Engineer: The target is a UspA domain protein from Natrialbaceae.

Target sequence: MHTALVVLTDETADERLLDAAKRYASGTDTELLVCRFIDRKEYQNDARNEARDGKQVKTIEMIEEEAEEEATAVADRAFADGDVSYTAIGAAGELPKKIIEVADERDCGHLFVSGRKRSPTGKALFGDIAQAVLLRFDGPVTVTTN

Starting minibinder sequence: SLPIRYVIYVNMMGPKEPGSKETRPEQVSVEHDDKEEAKELKKQIRAHFKGMGIKNRLRLTRE

In silico complex, binder last:
């Protein structure tokens, strides 16, 4: 059994990323681990506003459950053809550190990440997350571009 | 079956961190669907890692 991590870092799925992962895993004994990562900065702002308004603050566990639901919907849509083994999870924490932690904890041998969409200047080749993963992960990484 | 893609394989060479005795070739693949854009992207990737002081070898393939 070989596990490859598919990194989702925003609400919309990158179709090219999912296609690349599908191509890699199809017809093999590779399992795709599809993870929606929520960055600490993103949910800290929400929690501060909710507490200020007197509302119940979402726990990390609730945030991860919602992220898992998003990842599940994405994975089901992308891999419904049935030739790919996959599991969907959600994870919240400090990125990119959390991405590396999940990859290590699940013994992932390959990572799939999205590259940066073209910036207004056209200069940035990789987003901050993708670049950090490329430099820190102990194994092959596939980056998809637009 | 699947559309033809252009893949740029990047092997990063040398120590993972300055002073580290651990070396490993890091294989990165970058996928793109347009030949001329992939050729330009290859040049940009080479410059990117070179600018970071990371030696690299690149190979553009049609798959």
């Amino acid at each position: 059994m070989h596990t490859a991590l598919v990194v989702l870092t925003d609400e919309t799925a990158d179709e090219r990323l999912l296609d690349a992962a599908k191509r890699y895993a199809s017809g093999t004994d590779t399992e795709l681990l599809v993870c929606r990562f929520i960055d600490r900065k993103e949910y800290q702002n929400d929690a501060r506003n909710e507490a200020r308004d007197g509302k119940q603050v979402k726990t990390i566990e609730m945030i991860e459950e919602e992220a898992e639901e998003e990842a599940t919907a994405v994975a089901d849509r992308a891999f419904a053809d049935g030739d790919v083994s996959y599991t969907a999870i959600g994870a919240a924490g400090e990125l990119p550190k959390k991405i590396i932690e999940v990859a290590d904890e699940r013994d992932c041998g390959h990572l799939f990440v999205s590259g940066r969409k073209r910036s207004p200047t056209g200069k940035a080749l990789f987003g901050d997350i993708a670049q950090a993963v490329l430099l820190r992960f102990d194994g092959p990484v596939t980056v998809t571009t637009n | 079956s699947l559309p033809i893609r252009y893949v740029i394989y990047v092997n990063m060479m040398g120590p993972k961190e300055p002073g580290s005795k651990e070396t490993r070739p890091e294989q990165v693949s970058v996928e793109h669907d347009d030949k001329e854009e992939a050729k330009e992207l290859k040049k940009q990737i080479r410059a990117h890692f070179k600018g970071m002081g990371i030696k690299n070898r690149l190979r553009l393939t049609r798959e």

Analyst: Every structure and outcome here is computed, not measured.

Engineer: How does the binder mutant E31I fare against the target compared with the start?

Analyst: It is predicted to fare better, and becomes the running best. Position 31, on the binder's second strand, gives up a salt bridge to target R23. Isoleucine keeps the contact with target T142, adds T144, and extends the backbone pairing from V143 to T145. A branched, strand-favoring side chain probably suits this pairing.

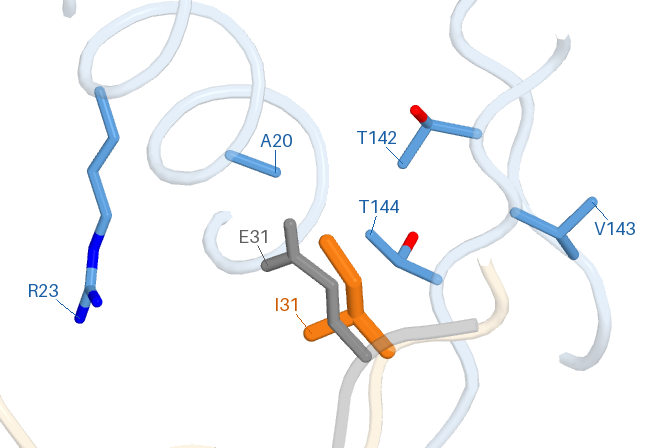
E31I, with the old side chain gray, the new one orange, and target A20, R23 and T142 to T144 blue. These views use one predicted model apiece and draw its polar contacts as dashes; a bond that most other predictions lack is treated as absent in the text.

Engineer: If S29N and F49I go in together, is the complex more or less stable?

Analyst: Less stable, as modelled. On the strand, binder N29 keeps serine's contacts and adds a hydrogen bond to target T142. In the binder's helix, I49 loses phenylalanine's contact with target L134, and binder H48 leaves target F126. Lost packing may be the cost, but neither edit can be blamed alone.

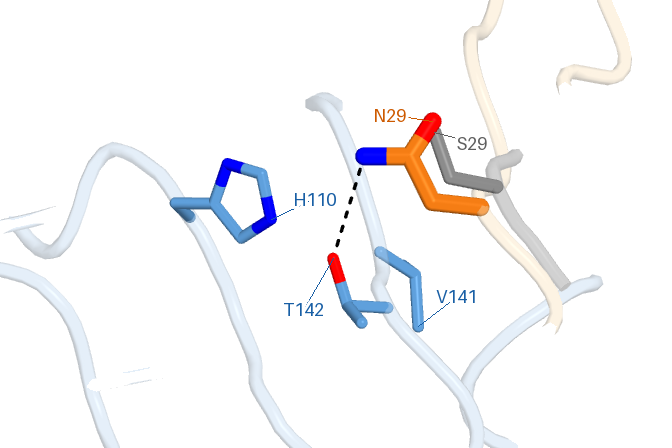
S29N beside target H110, V141 and T142.

Engineer: Would E26Q be a gain or a loss for binding?

Analyst: Neither, by prediction, so glutamate stays. This strand edit removes a negative charge near target D138 and adds a hydrogen bond to the backbone of target L134. Both look helpful, so the contacts don't explain the tie.

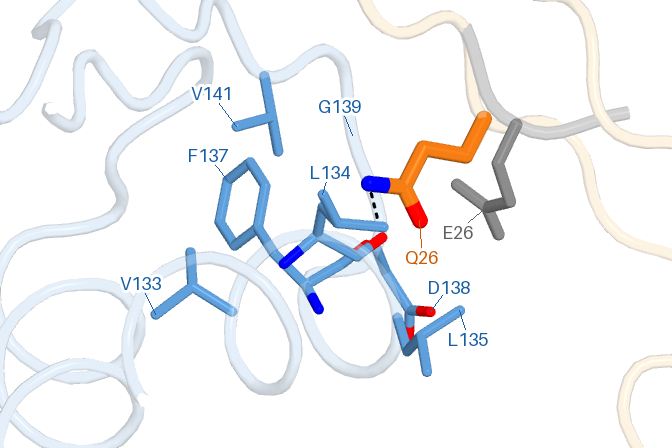
E26Q with target L134, F137, D138 and G139.

Engineer: Does V28L improve affinity?

Analyst: No, predicted affinity is steady, and valine stays. From the binder's second strand, valine only grazes target L134, V141 and V143, while leucine rests against all three. Fuller contact with this hydrophobic patch brings no evident benefit.

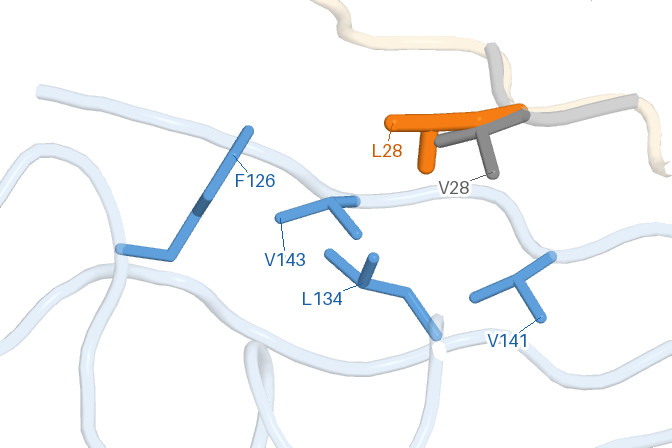
V28L among target F126, L134, V141 and V143.

Engineer: How does R24E compare with the running best?

Analyst: It fares worse in the prediction. Arginine at this strand position brushes target L135, whereas glutamate finds no lasting partner. The reversed charge may be unwelcome near the target loop carrying D138, though such sparse contacts leave the cause open.

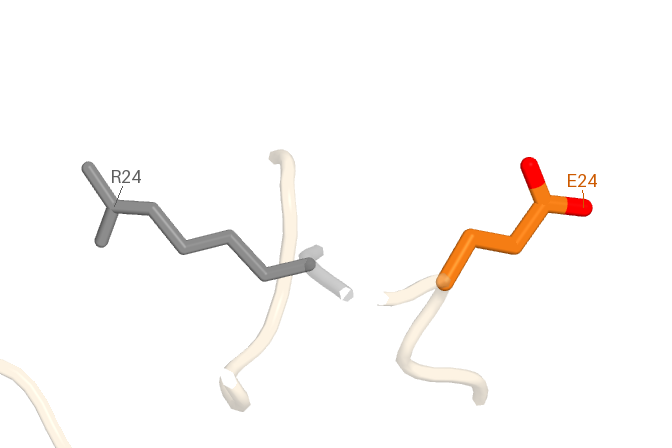
R24E, with the old binder laid onto the new pose.

Engineer: Would D33I make the complex more or less stable?

Analyst: The modelled complex is less stable. Aspartate in this binder loop lightly touches target R16 and N146. Isoleucine lies against target T145 instead, and the pose shifts: binder V30 now pairs with the backbone of target V141 and V143, while binder Q27 and S29 lose their bonds to V141. The strands seem to slip into a poorer alignment.

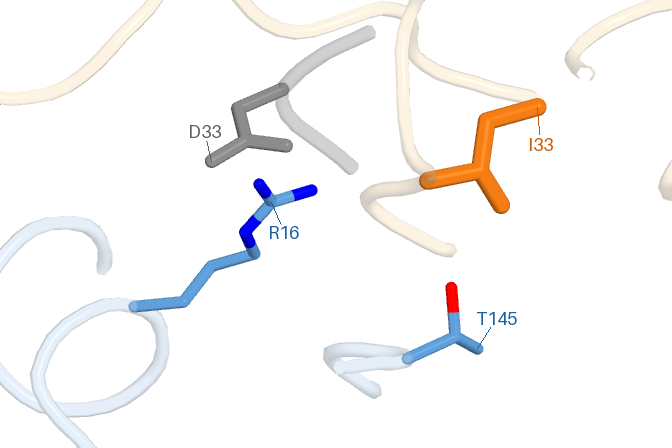
D33I near target R16 and T145, with the old binder laid onto the new pose.

Engineer: Is V30R a gain or a loss?

Analyst: A large predicted loss. Valine on the binder's second strand sits against target F126, and the arginine mutant cannot be placed reliably on the target. A long, charged side chain probably fits this hydrophobic spot badly.

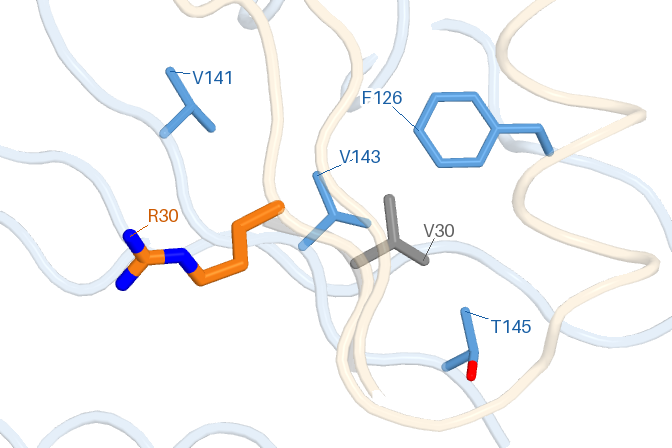
V30R with target F126, V141, V143 and T145.

Engineer: Does V30W raise affinity?

Analyst: No, computed affinity drops. Tryptophan keeps valine's contact with target F126 and reaches L134 and V143, and binder Q44 meets target L125. However, binder H32 loses its hydrogen bond and packing with target T145. The bulky ring may disturb the neighboring stretch of strand.

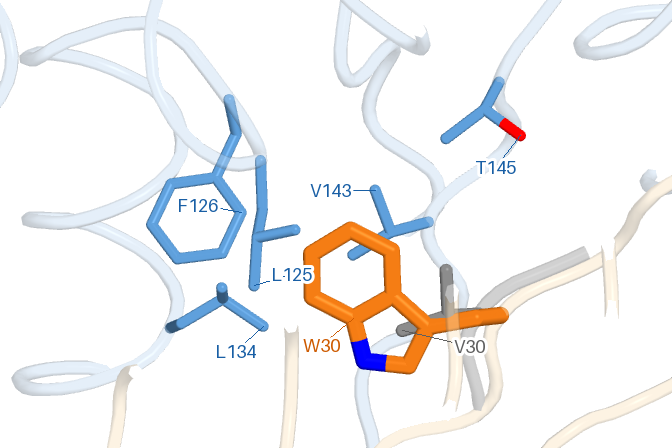
V30W among target L125, F126, L134, V143 and T145.

Engineer: How does the H48T mutant fare?

Analyst: Worse, by prediction. From the binder's helix, histidine lies against target L125 and F126 and hydrogen bonds to Q131. Threonine holds none of these, probably because it is too short. Binder M52 gains contact with target Q131, but binder Q27 and V30 lose their links to target V141 and F126, respectively.

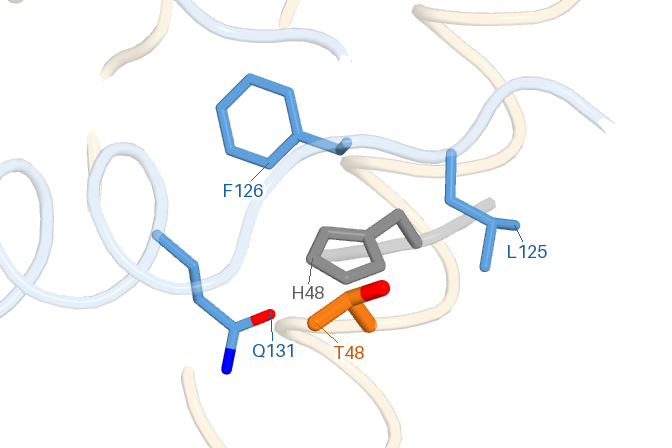
H48T beside target L125, F126 and Q131.

Engineer: With I31H, is the complex more or less stable?

Analyst: It is predicted to be less stable. Histidine touches target T142 and T144 and makes the same backbone bonds as isoleucine, so the contacts offer no explanation. Isoleucine's stronger preference for strands could account for its edge over both histidine and glutamate.

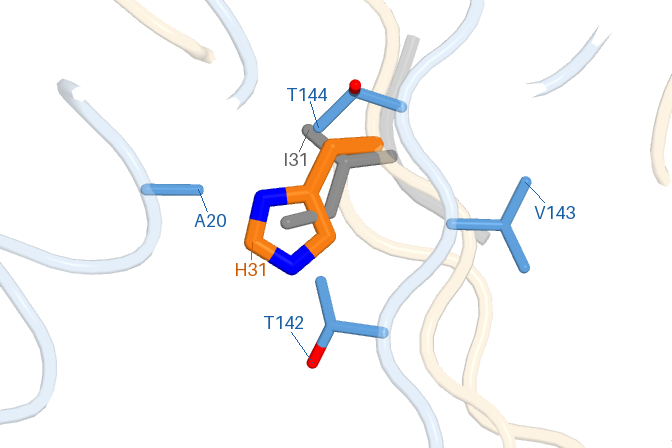
I31H with target A20, T142, V143 and T144.

Engineer: Would D33N with L41F be a gain or a loss?

Analyst: A loss in predicted binding. Binder N33 keeps only a faint contact with target R16. In the helix, binder F41 retains target L125 and adds T145. Binder Q44 also meets target L125, but binder H32 leaves target N146. Either the missing charge or the larger ring could be responsible.

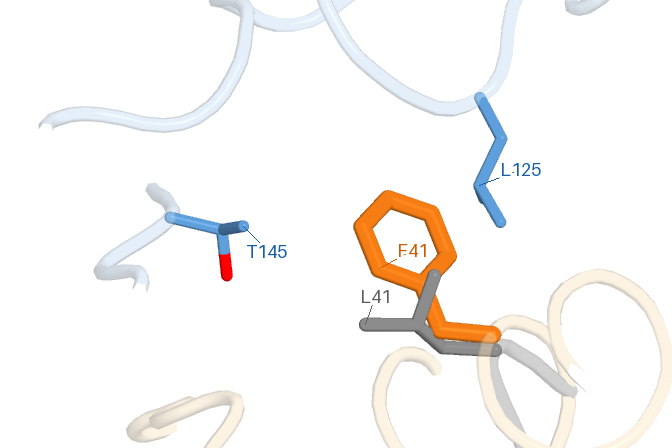
L41F near target L125 and T145.

Engineer: Does G14V improve affinity?

Analyst: Yes, predicted affinity improves greatly, and the running best now carries E31I and G14V. Glycine on the binder's first strand has no lasting target contact, and valine just brushes target L135. Meanwhile, binder R24 gains hydrogen bonds to the backbone of target L135 and F137 and settles against D138. Replacing flexible glycine may steady the strand and help position that arginine.

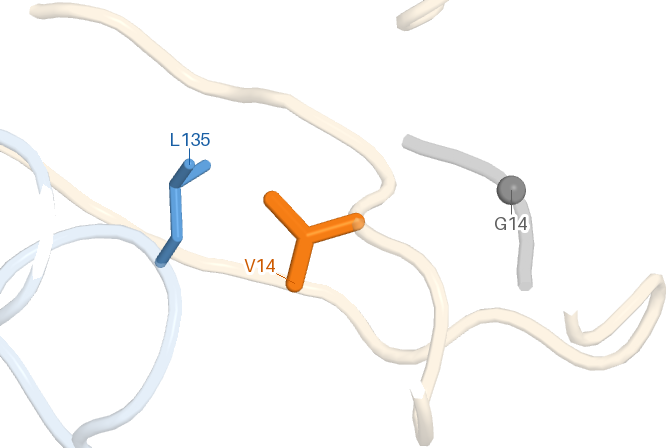
G14V near target L135, with the old binder laid onto the new pose.

Engineer: How does a mutant with I31A and H32N fare?

Analyst: Far worse in the prediction, with no dependable placement on the target. The edits remove binder I31, which covers target T142 and T144, and binder H32, which hydrogen bonds to target T145 and touches N146. This end of the strand appears to be an anchor, though the two effects cannot be separated.

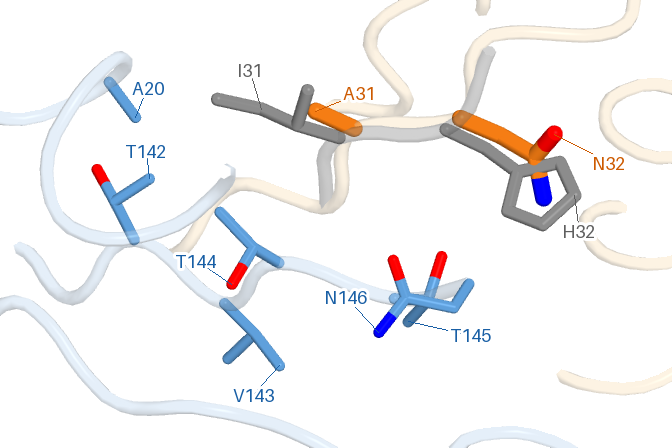
I31A and H32N laid onto the earlier design's pose, with target A20 and T142 to N146.

Engineer: If E26M and F49Y go in, what happens to stability?

Analyst: The modelled complex is more stable, and both join the running best. Binder M26, like glutamate, only skims the target around F137 and G139, but brings no negative charge toward D138. Binder Y49 trades packing against target F126 and L134 for a hydrogen bond to Q131, while binder R24 loses some contact with target D138. The charge removal, the new hydroxyl or both may help.

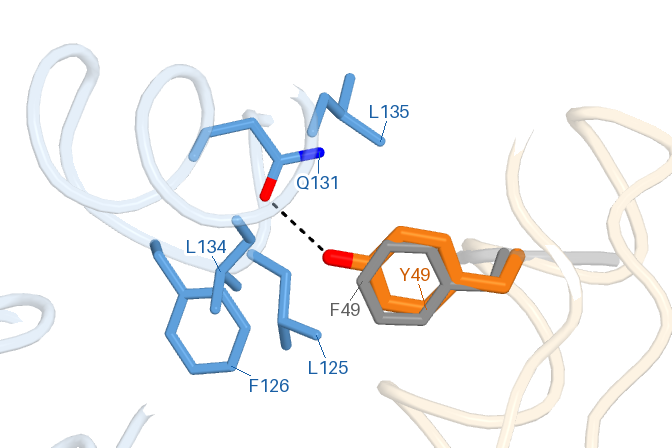
F49Y among target L125, F126, Q131, L134 and L135.

Engineer: Is R5Y a gain or a loss for binding?

Analyst: A predicted loss. Arginine on the binder's first strand lies against target R23 despite their like charges. Tyrosine keeps that contact and adds a hydrogen bond, which looks favorable. However, binder V14 parts from target L135 and binder H32 from target N146, which may outweigh the local benefit.

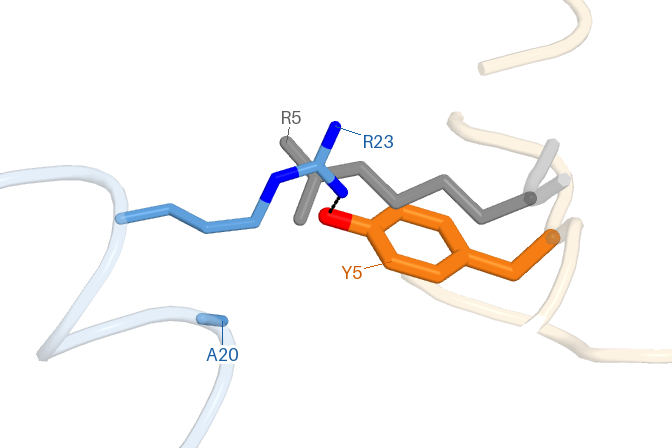
R5Y beside target A20 and R23.

Engineer: Does E37Q increase affinity?

Analyst: No, expected affinity is about level, so the edit is left out. Either side chain on the binder's helix scarcely reaches target N146. Elsewhere, binder M26 gains packing while binder H32, L41 and H48 each give up an interaction, and these changes may cancel.

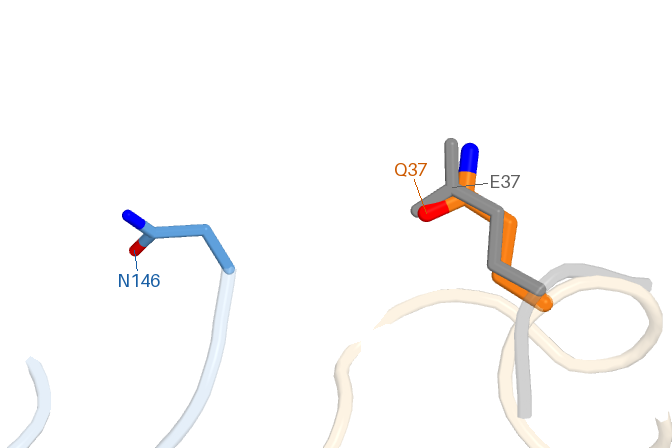
E37Q near target N146.

Engineer: How does R24K fare against the running best?

Analyst: It is predicted to fare worse. Lysine keeps the salt bridge to target D138 but loses arginine's hydrogen bond to the backbone of F137. Binder V14 also leaves target L135, and binder Y49 loses its bond to target Q131. Charge alone seems insufficient, and arginine's broader set of hydrogen bond donors probably matters.

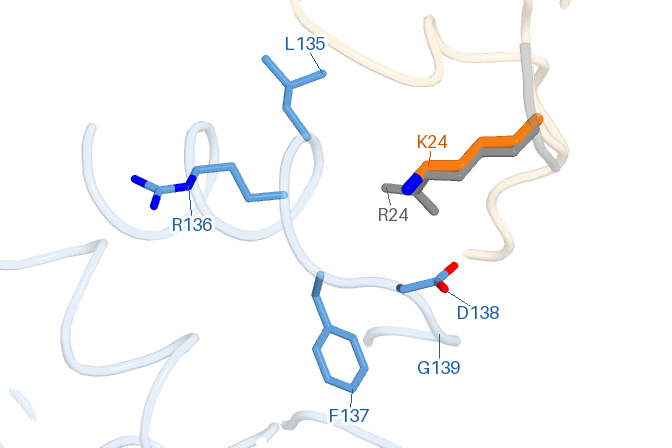
R24K with target L135 to G139.

Engineer: Would D33Q leave the complex more or less stable?

Analyst: About equally stable, as computed, so aspartate stays. Glutamine still rests against target R16 without the salt bridge, and binder L41 and Y49 lose contacts with target T145 and Q131, respectively. The charge at this loop position appears dispensable here.

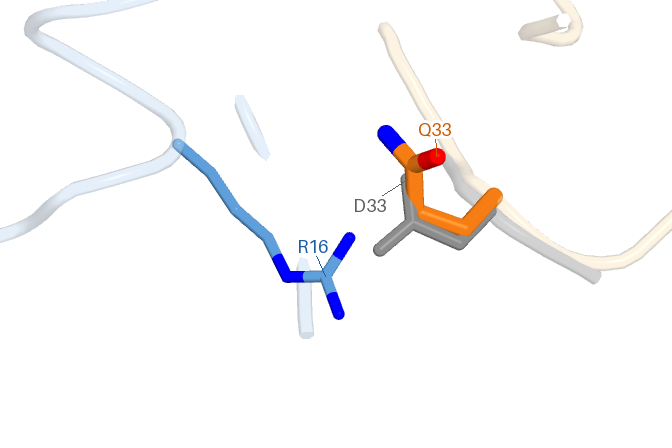
D33Q beside target R16.

Engineer: Would M26Q be a gain or a loss?

Analyst: A predicted gain, and it enters the running best. Where methionine makes only glancing contacts, glutamine hydrogen bonds to the backbone of target L134, F137 and G139, and binder R24 regains its packing against target D138. An amide seems to suit this exposed backbone. In the earlier tie with glutamate, glutamine bonds only to target L134, so its value may depend on the edits adopted since.

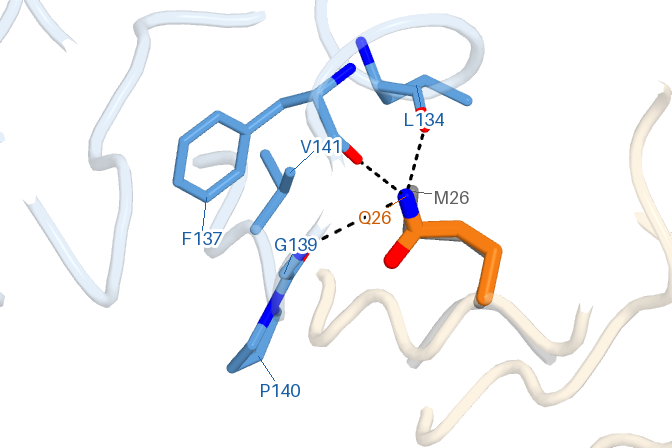
M26Q among target L134, F137, G139, P140 and V141.

Engineer: Which design is best overall?

Analyst: The one carrying G14V, E26Q, E31I and F49Y relative to the start. It is predicted to bind far better than the start, with a confidently modelled interface.

Its sequence: SLPIRYVIYVNMMVPKEPGSKETRPQQVSVIHDDKEEAKELKKQIRAHYKGMGIKNRLRLTRE

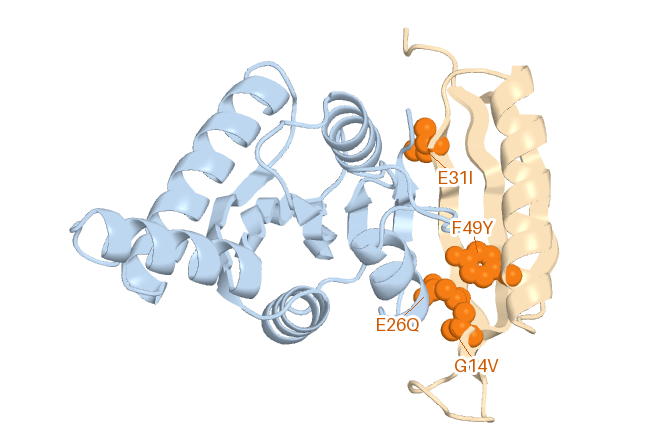
The whole final complex, with the target pale blue, the binder pale orange, and side chains that differ from the start as orange spheres.

Engineer: What does this target want from a binder?

Analyst: The predictions favor a strand that pairs with target V141 to T145 through the backbone of binder positions 27, 29 and 31. They prefer compact, hydrophobic valine at binder position 30 against target F126, and branched isoleucine at 31 over target T142 and T144, with binder H32 reaching target T145 and N146.

Around target L134 to G139, they favor side chains that hydrogen bond to backbone: arginine at binder position 24, which also pairs with target D138, and glutamine at 26, with valine rather than glycine at 14. On the binder's helix, they favor H48 reaching target L125 and Q131. Binder I45 and Y49 also cover target L125, though the tyrosine's benefit is never isolated.

On the binder, the predictions disfavor arginine or tryptophan at 30, glutamate or lysine at 24, threonine at 48, isoleucine at 33, tyrosine at 5, and trimming 31 and 32 together. Extra local contact often brings no predicted gain, especially when contacts elsewhere are lost.